Designing an antibody against bacterial V-type ATP synthase subunit F

Target sequence: MAVITDAETATGFRLAGVEVHEASDPQAALPHLRALVAADYGLVAVNESLLKGTEDEVSRLMRDRDLPIIIPFPAPQEHLESGEDYIARLVKEHIGFYVKLR

Starting antibody Fv, numbered sequentially along each chain: VH: QVHLVQSGSELKKPGASVKVSCKASGYTSTNYLIKWVRQAPGQGLEWMGWILVGLDIPAYAQGFTGRFVFSLDTSVDTAFLEISSLKTEDTGIYYCATRRYYYDSDDDDNSEVEEVWGRGTLVTVSS VL: QSVLTQPPSASGTPGQSVNISCSGSSSIIRDNDIYWYQQLPGTAPKLLIYRDSRRPSGVPDRFSGSKSDTSASLAISGLRSEDEADYYCATRPNYYGGYLFGGGTKLTVL

Here is the predicted structure of the unmutated complex.
Amino acid sequence: MAVITDAETATGFRLAGVEVHEASDPQAALPHLRALVAADYGLVAVNESLLKGTEDEVSRLMRDRDLPIIIPFPAPQEHLESGEDYIARLVKEHIGFYVKLR
Amino acid sequence: QVHLVQSGSELKKPGASVKVSCKASGYTSTNYLIKWVRQAPGQGLEWMGWILVGLDIPAYAQGFTGRFVFSLDTSVDTAFLEISSLKTEDTGIYYCATRRYYYDSDDDDNSEVEEVWGRGTLVTVSS
Amino acid sequence: QSVLTQPPSASGTPGQSVNISCSGSSSIIRDNDIYWYQQLPGTAPKLLIYRDSRRPSGVPDRFSGSKSDTSASLAISGLRSEDEADYYCATRPNYYGGYLFGGGTKLTVL
């Protein structure tokens, strides 16, 4: 499991022992995501702000692949207690999701 | 050479439970999805969801969030589908499937998809 | 009811060509990859086509796929009696691994 996020939230995840890759914008996040996809990860959590405007590129990267599961998460607006606990909660909330038509 | 071996047919009464197994062999990756697909008699294929082996995370399609549970026993490389409170409309064949993707980083056109299905487990629910 | 609509049946004679259609909205067909599955009687489904037109290793080139904005098509040339099966189109509207199947087409070889 790995996380892609901005520098502001990265420290909390690292202190919780989570593998973190920092990016300042969506274009900077793509090389990290491409590397994680090639490295046989099961799950990658991405700060949703770092996916804006790159949806088509991510879709191309993920063609025919089952893994990794890419879970967007919102930028924290309030104090987060624990990075790994937060990600575990987001995974539980997003798993069991549906095939949704646009 | 990935193979998925499913358990044998089950005959149950309404209200009972059933647990279908899907044993995997020949894997070289630690993370993969086992997908579950249902086929009612004379009907088409219906995607039920998946379980992520390696992290033990199940996901369920709409309509399968209730009485259906996906689980793992990694000590024997086996995924399970459990259906509780069986109804007659649960009658059907239950397949497990997995997909492997062979990526060529130098030439994406040489990448390949391999998809493996179990033979299916017939579950019959009848009073 | 199904997001992907297929004719319930199709037929052809040995040596002919047959096309099996799969219809849907442009947001489903045009914007997503289309997969095709063959299910021989009494067996599990088998992937025939991915990315609209690619064949996995071991699938003969007489199977081909194509699509337009609202329709995908599986073409089978040089039809053989062993091609008698159910055929399903499918798509994955998002990269979370969820799939939608068409209702299926029963192909009869006369």
């Amino acid at each position: 499991m790995a996380v892609i996020t901005d520098a502001e939230t990265a420290t909390g995840f690292r202190l919780a022992g989570v593998e973190v890759h920092e990016a300042s914008d969506p274009q900077a996040a793509l090389p990290h995501l491409r590397a994680l996809v090639a490295a046989d990860y099961g799950l990658v959590a991405v700060n949703e702000s770092l996916l804006k405007g790159t949806e088509d590129e991510v879709s191309r990267l993920m063609r025919d692949r089952d893994l990794p599961i890419i879970i967007p998460f919102p930028a924290p607006q309030e104090h987060l207690e624990s990075g790994e606990d937060y990600i575990a909660r987001l995974v539980k909330e997003h798993i069991g999701f549906y095939v949704k038509l646009r | 050479q990935v193979h998925l071996v499913q358990s044998g047919s089950e005959l149950k009464k309404p209200g009972a439970s059933v647990k279908v197994s899907c044993k995997a062999s020949g894997y070289t990756s630690t993370n993969y999805l086992i997908k579950w697909v249902r086929q009612a008699p004379g009907q088409g294929l219906e995607w039920m969801g998946w379980i992520l082996v390696g992290l033990d995370i199940p996901a369920y399609a709409q309509g399968f969030t209730g009485r259906f549970v996906f689980s793992l026993d990694t000590s024997v490389d086996t995924a399970f589908l459990e259906i509780s409170s069986l109804k007659t409309e649960d009658t059907g064949i239950y397949y497990c499937a997995t997909r492997r993707y062979y990526y060529d980083s130098d030439d994406d056109d040489n990448s390949e998809v391999e998809e493996v299905w179990g033979r299916g487990t017939l579950v019959t629910v009848s009073s | 009811q199904s997001v992907l609509t297929q004719p319930p049946s199709a037929s052809g004679t040995p040596g002919q060509s047959v096309n099996i259609s799969c219809s849907g909205s442009s947001s489903i067909i045009r914007d997503n990859d289309i997969y095709w599955y063959q299910q021989l009687p009494g067996t599990a489904p088998k992937l025939l086509i991915y990315r609209d037109s690619r064949r996995p290793s071991g699938v003969p080139d007489r199977f081909s796929g194509s699509k337009s904005d609202t329709s995908a098509s599986l073409a089978i040339s040089g039809l053989r009696s062993e091609d008698e099966a159910d055929y399903y189109c499918a798509t994955r509207p998002n990269y979370y691994g969820g799939y939608l199947f068409g209702g299926g087409t029963k192909l009869t070889v006369l």

Every structure here, and every gain, loss or tie, is a computed estimate rather than a measurement.

1. Heavy L52 rests on target G42 and L67, and heavy I57 on target V91. Light S27 grazes target R102, while light R92 bonds to the target backbone and pairs with target D66. Is it predicted to be favourable to change heavy L to M at position 52, heavy I to M at 57, light S to Q at 27 and light R to E at 92? No, highly unfavourable. No reliable binding pose emerges. An acid facing D66 is a plausible cause, though no substitution is tested alone.

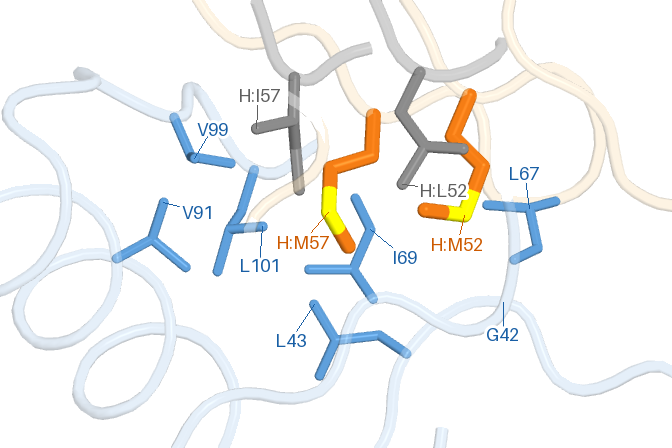
Heavy L to M at 52 and I to M at 57 near target G42, L67 and V91, with old side chains gray, new ones orange and target residues blue. Here and below, any dashes link polar atoms that lie close in one sampled model; the description keeps to bonds found in a majority of the models.

2. Heavy R99, Y101 and Y103 contact the target's D64–D66 loop, as does light R92. Does predicted binding improve with heavy R to I at position 99, Y to D at 101 and Y to S at 103, plus light R to S at 92? No, it becomes far worse. The complex cannot be modelled with confidence, probably in part because these acidic target residues lose positive partners.

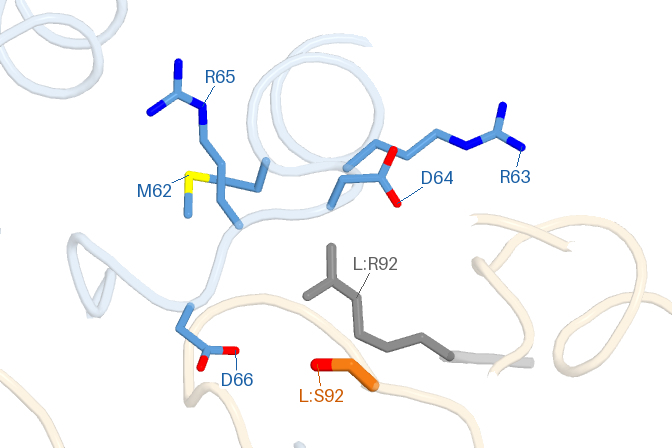
Light R to S at 92, with target M62 through D66.

3. Heavy N31 bonds to target D40's backbone, heavy Y103 lies against target R65, light Y35 bonds to target D64, and light G98 has no steady contact. Is the version with heavy N to S at position 31 and Y to E at 103, plus light Y to S at 35 and G to W at 98, a better predicted binder than the best design so far? No, they are on par. The D40 and D64 bonds disappear, but heavy E103 pairs with R65 and light W98 bonds to target Y98. Gains may offset losses.

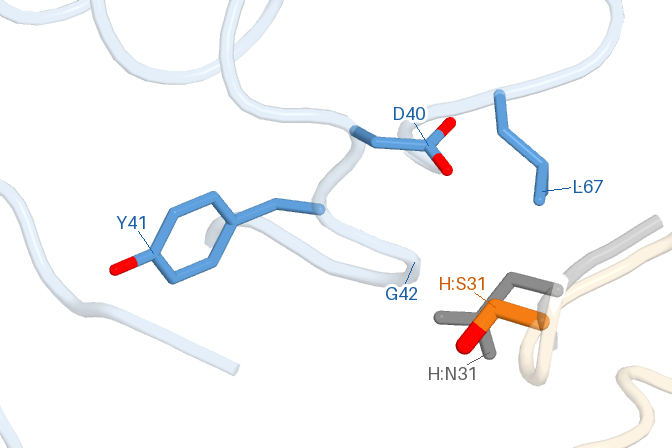
Heavy N to S at 31, with target D40, G42 and L67.

4. Heavy K35 forms a salt bridge with target D66, and light Y96 lies on target P72 and F97. True or false: heavy K to L at position 35 with light Y to D at 96 changes predicted binding very little. False; it deteriorates. Heavy L35 loses contact, light D96 meets target I95, and the pose shifts. Both losing the charge pair and placing an acid on a hydrophobic surface are likely costs.

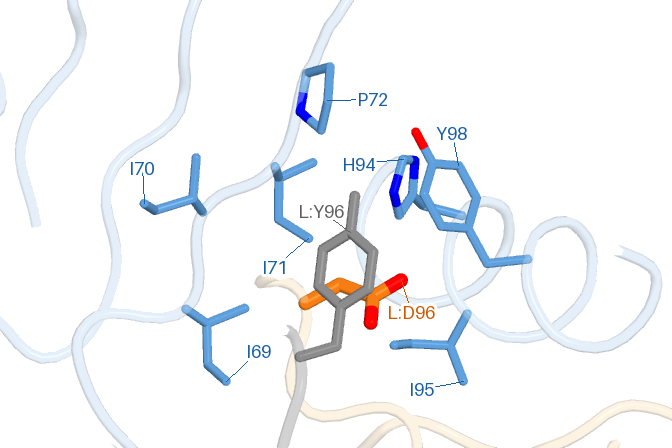
Light Y to D at 96, with target P72, H94 and I95.

5. Heavy I57 touches target V91. Light R51 lies against target R63, a like charge, and pairs with target D64. Would heavy I to W at position 57 with light R to W at 51 be favourable in the prediction? No, unfavourable. Heavy W57 adds target L43, but light W51 touches only R63. Losing its salt bridge may outweigh the extra packing, even though heavy R99 now pairs with D64.

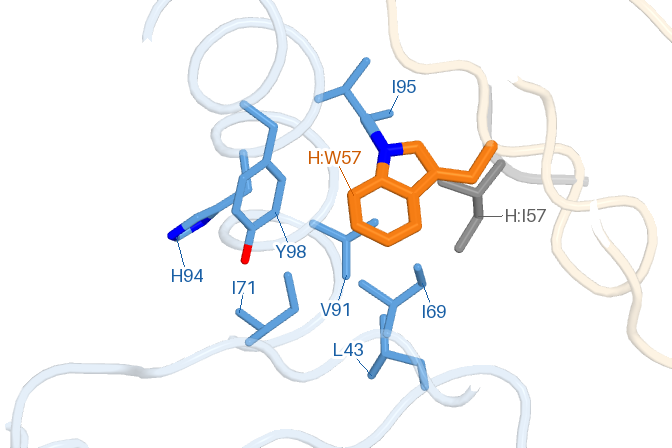
Heavy I to W at 57, with target L43 and V91.

6. Light Y35 hydrogen-bonds to target D64, and light Y96 covers target P72 and F97. Do light Y to F at position 35 and Y to V at 96 improve predicted binding? No, they are roughly neutral. Light F35 loses contact, and light V96 settles against target Y98. The hydroxyl at 35 appears dispensable, and a smaller hydrophobic residue at 96 seems tolerable here.

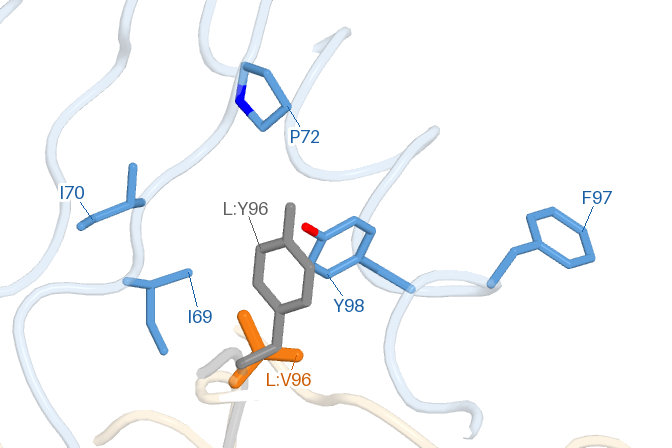
Light Y to V at 96, with target P72, F97 and Y98.

7. Heavy L33 sits against target D66 and L67, and heavy Y101 against target D64 and R65. Is the design with heavy L to R at position 33 and Y to W at 101 expected to be the better binder? No, a poorer one. Heavy R33 gains a salt bridge and backbone bond with D66 but leaves L67, while heavy W101 keeps the same partners. Heavy R99 comes off D66, so the added bulk may disturb an existing fit.

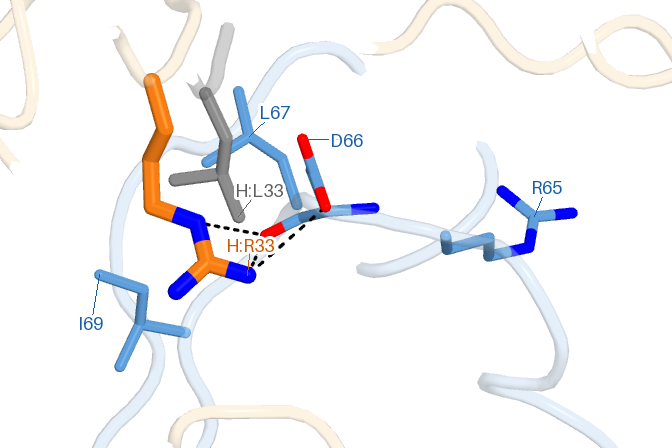
Heavy L to R at 33, with target D66 and L67.

8. Heavy L33 and K35 meet target D66, heavy Y103 touches target R65, and light S27 brushes target R102. True or false: predicted binding changes little with heavy L to Y at position 33, K to E at 35 and Y to E at 103, plus light S to W at 27. False; it deteriorates sharply, leaving no dependable pose. Heavy E103 was tolerated in trial 3, so charge reversal beside D66 is a likelier culprit, perhaps with crowding at 33.

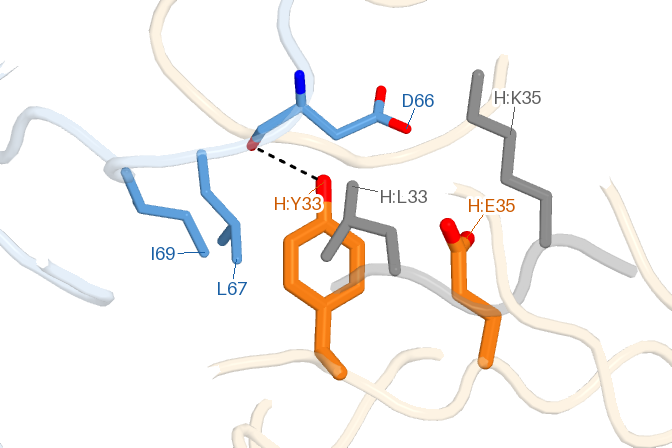
Heavy L to Y at 33 and K to E at 35, with target D66 and L67.

9. Heavy T30 and light G98 make no lasting contact, heavy L33 touches target D66 and L67, and light R51 pairs with target D64. Is it predicted to be favourable to combine heavy T to S at position 30 and L to R at 33 with light R to Q at 51 and G to P at 98? No, unfavourable. Heavy S30 stays clear, and light P98 reaches target F97. Heavy R33 again pairs with D66 but abandons L67, and light Q51 offers D64 a hydrogen bond without a charge. Either trade could explain the loss.

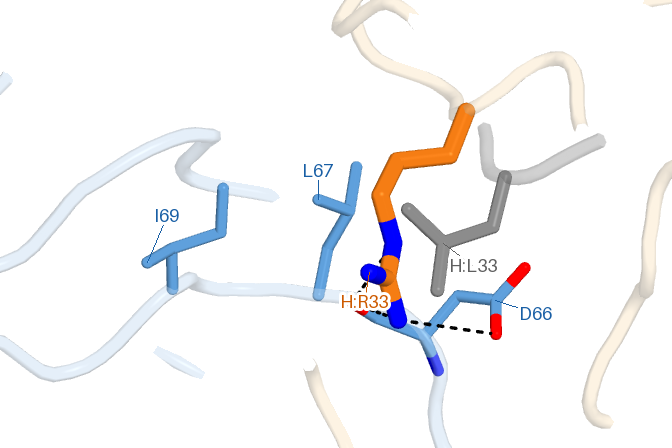
Heavy L to R at 33, beside target D66, L67 and I69.

10. Light Y50 leans on target D64, which pairs with light R51. Does light Y to H at position 50 with R to F at 51 improve predicted binding? No, it makes it worse. Light H50 hydrogen-bonds to D64, and light F51 lies against target R63 and D64. The missing salt bridge again seems to matter more than relief from repulsion by R63.

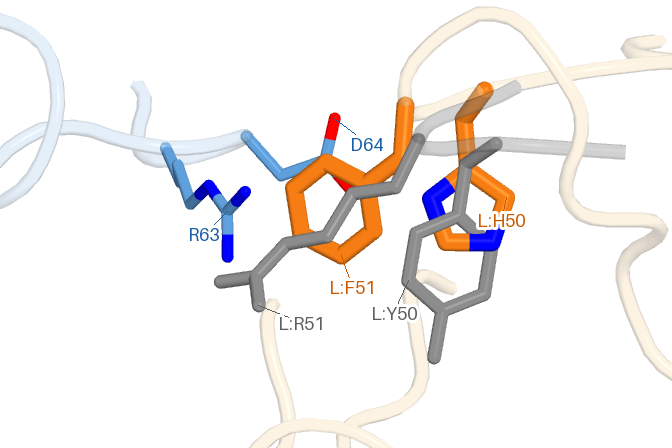
Light Y to H at 50 and R to F at 51, with target R63 and D64.

11. Heavy N31 bonds to target D40's backbone, and heavy Y101 rests on target D64 and R65. With heavy N to S at position 31 and Y to I at 101, is this a better predicted binder than the best design so far? No, a poorer one. Heavy S31 only skims the target. Heavy I101 keeps its partners, but heavy R99 leaves target D66, as in trial 7. Tyrosine may fit this spot particularly well, though the lost D40 bond could contribute.

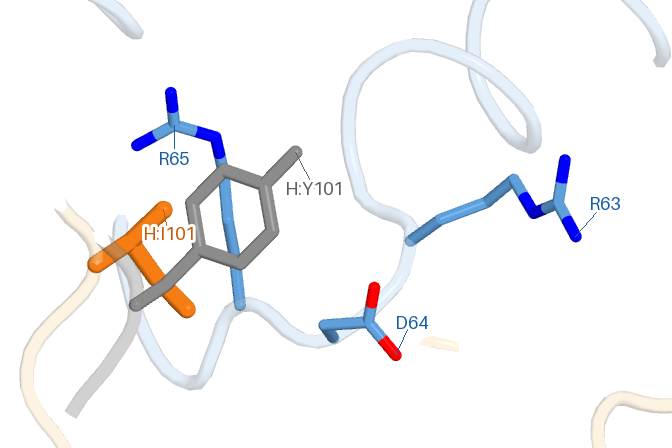
Heavy Y to I at 101, with target D64 and R65.

12. Heavy Y103 touches target R65, and heavy E114 has no steady partner. Light R92 holds target D66 and the nearby backbone, while light Y95 lies on target V58, M62 and I70. True or false: heavy Y to S at position 103 and E to I at 114, plus light R to K at 92 and Y to W at 95, leave predicted binding little changed. False; it improves, and all four carry forward in the best design so far. Light W95 lies on target E55, V58 and I70, hydrogen-bonds to target S59 and pairs backbones with I70. Light K92 keeps only the R65 backbone bond, and neither new heavy residue makes steady contact. The larger ring, bridging helix and strand, probably helps, but its effect is not isolated.

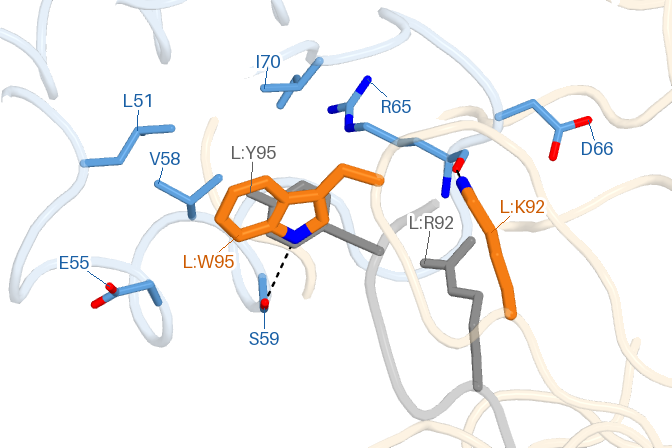
Light Y to W at 95 and R to K at 92, with target E55, V58, S59, R65 and I70.

13. Heavy P58 now touches target K100, and light R30 has no steady contact. Light W95 bridges the helix and strand, and light Y96 covers target I70–P72, H94 and I95. Is heavy P to S at position 58, with light R to G at 30, W to I at 95 and Y to I at 96, favourable in the prediction? No, unfavourable. Heavy S58 pairs backbones with K100, and light G30 stays clear. Light I95 retains only I70, and light I96 loses I70 and P72, suggesting that the smaller side chains cover too little.

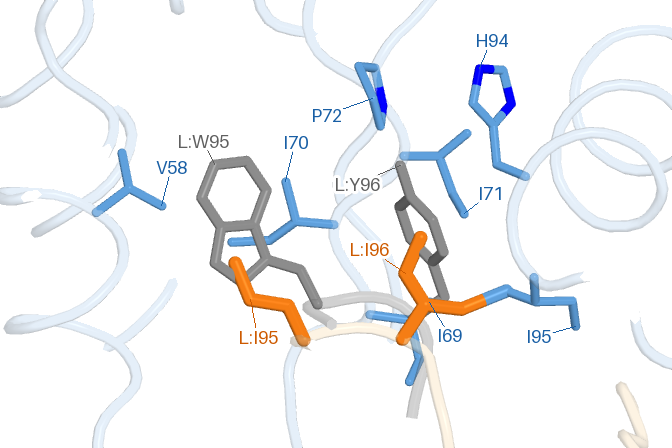
Light W to I at 95 and Y to I at 96, with target V58, I70, I71 and P72.

14. Heavy Y32 brushes target L67, heavy I57 now rests on target L101, light Y50 touches target D64, and light W95 spans target E55 to I70. Does predicted binding improve with heavy Y to I at position 32 and I to D at 57, plus light Y to M at 50 and W to Y at 95? No, it gets much worse. The pose shifts, both new heavy residues lose contact, and light Y95 keeps only target V58, though light M50 stays on D64. Weaker hydrophobic anchoring at 57 and 95 is a likely reason.

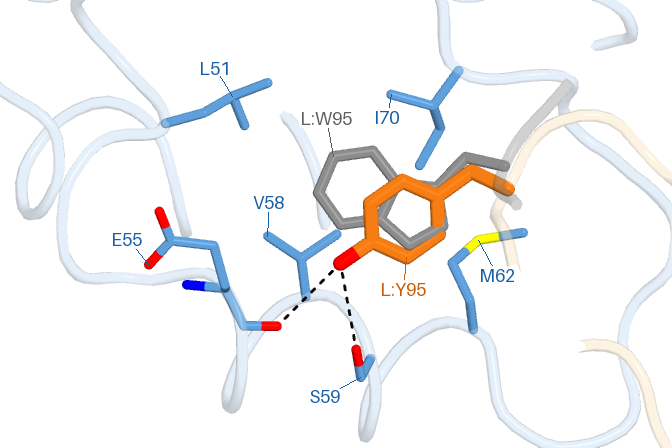
Light W to Y at 95, with target E55, V58, S59 and I70.

15. Heavy R99 lies against target D66, and light R51 pairs with target D64. Is the version with heavy R to V at position 99 and light R to Y at 51 expected to beat the best design so far? No, it is far poorer. Heavy V99 hardly reaches D66. Light Y51 bonds to D64 and target R63's backbone, but neutral hydrogen bonds apparently cannot replace positive charge around this loop.

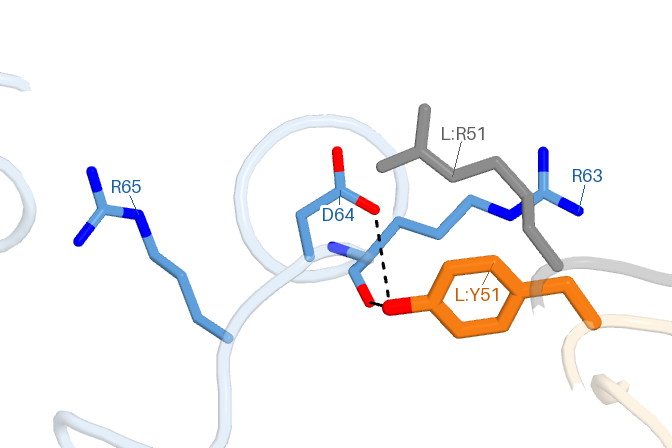
Light R to Y at 51, with target R63, D64 and R65.

16. Heavy P58 touches target K100, and light K92 bonds to target R65's backbone. True or false: heavy P to I at position 58 with light K to E at 92 barely alters predicted binding. False; it deteriorates greatly. Heavy I58 pairs backbones with K100, but light E92 sits near the like charge of target D66, and light W95 loses its hydrogen bonds. Repulsion may unseat this part of the binder.

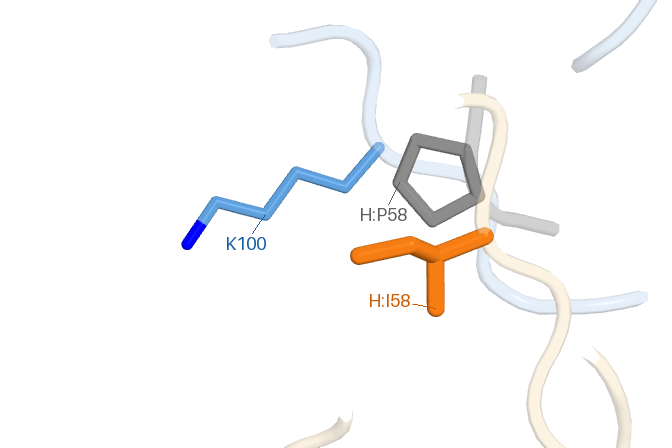
Heavy P to I at 58, with target K100.

17. Heavy L33 touches target D66 and L67, heavy D56 has no steady partner, heavy I57 meets target L101, and light G97 grazes target I69. Are heavy L to A at position 33, D to G at 56 and I to L at 57, plus light G to W at 97, predicted to be favourable? No, very unfavourable. The pose moves, with heavy A33 scarcely in contact, heavy G56 clear, heavy L57 on target I95 and light W97 on target Y98. Light W95 loses its backbone bond. Less packing at 33 and new bulk at 97 may both contribute.

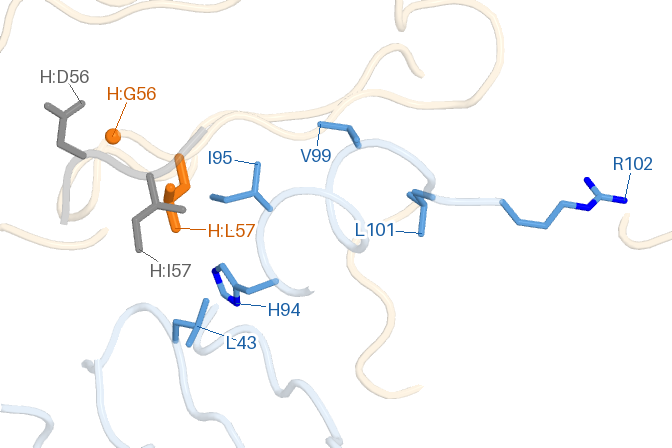
Heavy D to G at 56 and I to L at 57, with target I95 and L101.

18. Light D33 pairs with target R63 near the like charge of target D64, and light G98 brushes target F97. Do light D to E at position 33 and G to I at 98 improve predicted binding? Yes, and both are kept. Light E33 lies against R63, whose salt bridge is now with heavy D108, while light I98 only grazes target H94. Heavy R99 and light Y35 gain bonds to D64's backbone. The substituted residues' own contacts explain little, so the benefit may be indirect.

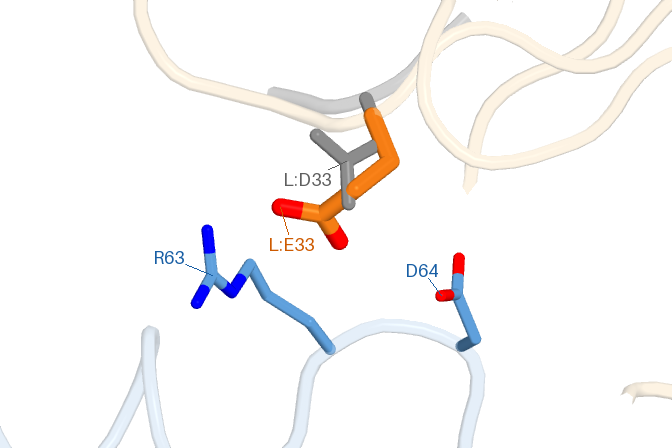
Light D to E at 33, with target R63 and D64.

The best design overall comes from trial 18 and is predicted to bind far better than the start, with a confidently modelled interface. It carries heavy S103 and I114 and light E33, K92, W95 and I98.

Final sequence: VH: QVHLVQSGSELKKPGASVKVSCKASGYTSTNYLIKWVRQAPGQGLEWMGWILVGLDIPAYAQGFTGRFVFSLDTSVDTAFLEISSLKTEDTGIYYCATRRYYSDSDDDDNSEVIEVWGRGTLVTVSS VL: QSVLTQPPSASGTPGQSVNISCSGSSSIIRDNEIYWYQQLPGTAPKLLIYRDSRRPSGVPDRFSGSKSDTSASLAISGLRSEDEADYYCATKPNWYGIYLFGGGTKLTVL

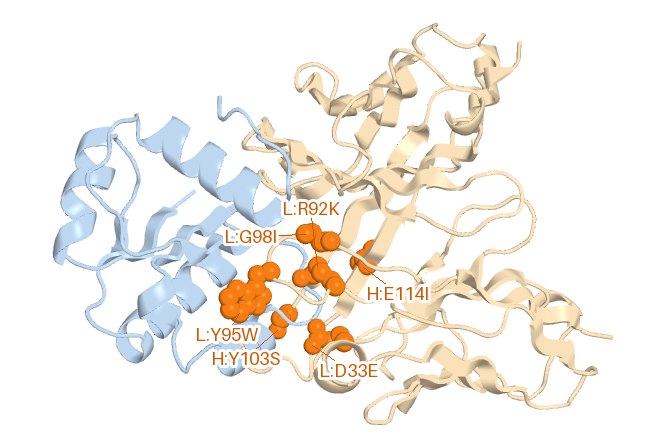
The final complex, with the target pale blue, the binder pale orange and side chains that differ from the start as orange spheres.

The predictions favour positive charge around target D64 and D66, from heavy K35 and R99 and light R51 and K92, with heavy Y101 lying along the loop and acidic residues near target R63. They also favour tryptophan at light 95, between the target's E55–S59 helix and I70, and a hydrophobic neighbour at light 96, where tyrosine covers target I70–P72. Heavy L33 and I57 supply medium-sized hydrophobic contacts with target L67 and L101. Heavy 103 and light 35 appear more forgiving.

Because substitutions come in groups, these preferences are inferences. The predictions argue against acids at heavy 35 or light 92, neutral replacements for heavy R99 or light R51, a smaller side chain at light 95, and giving up the packing of heavy L33 for another salt bridge.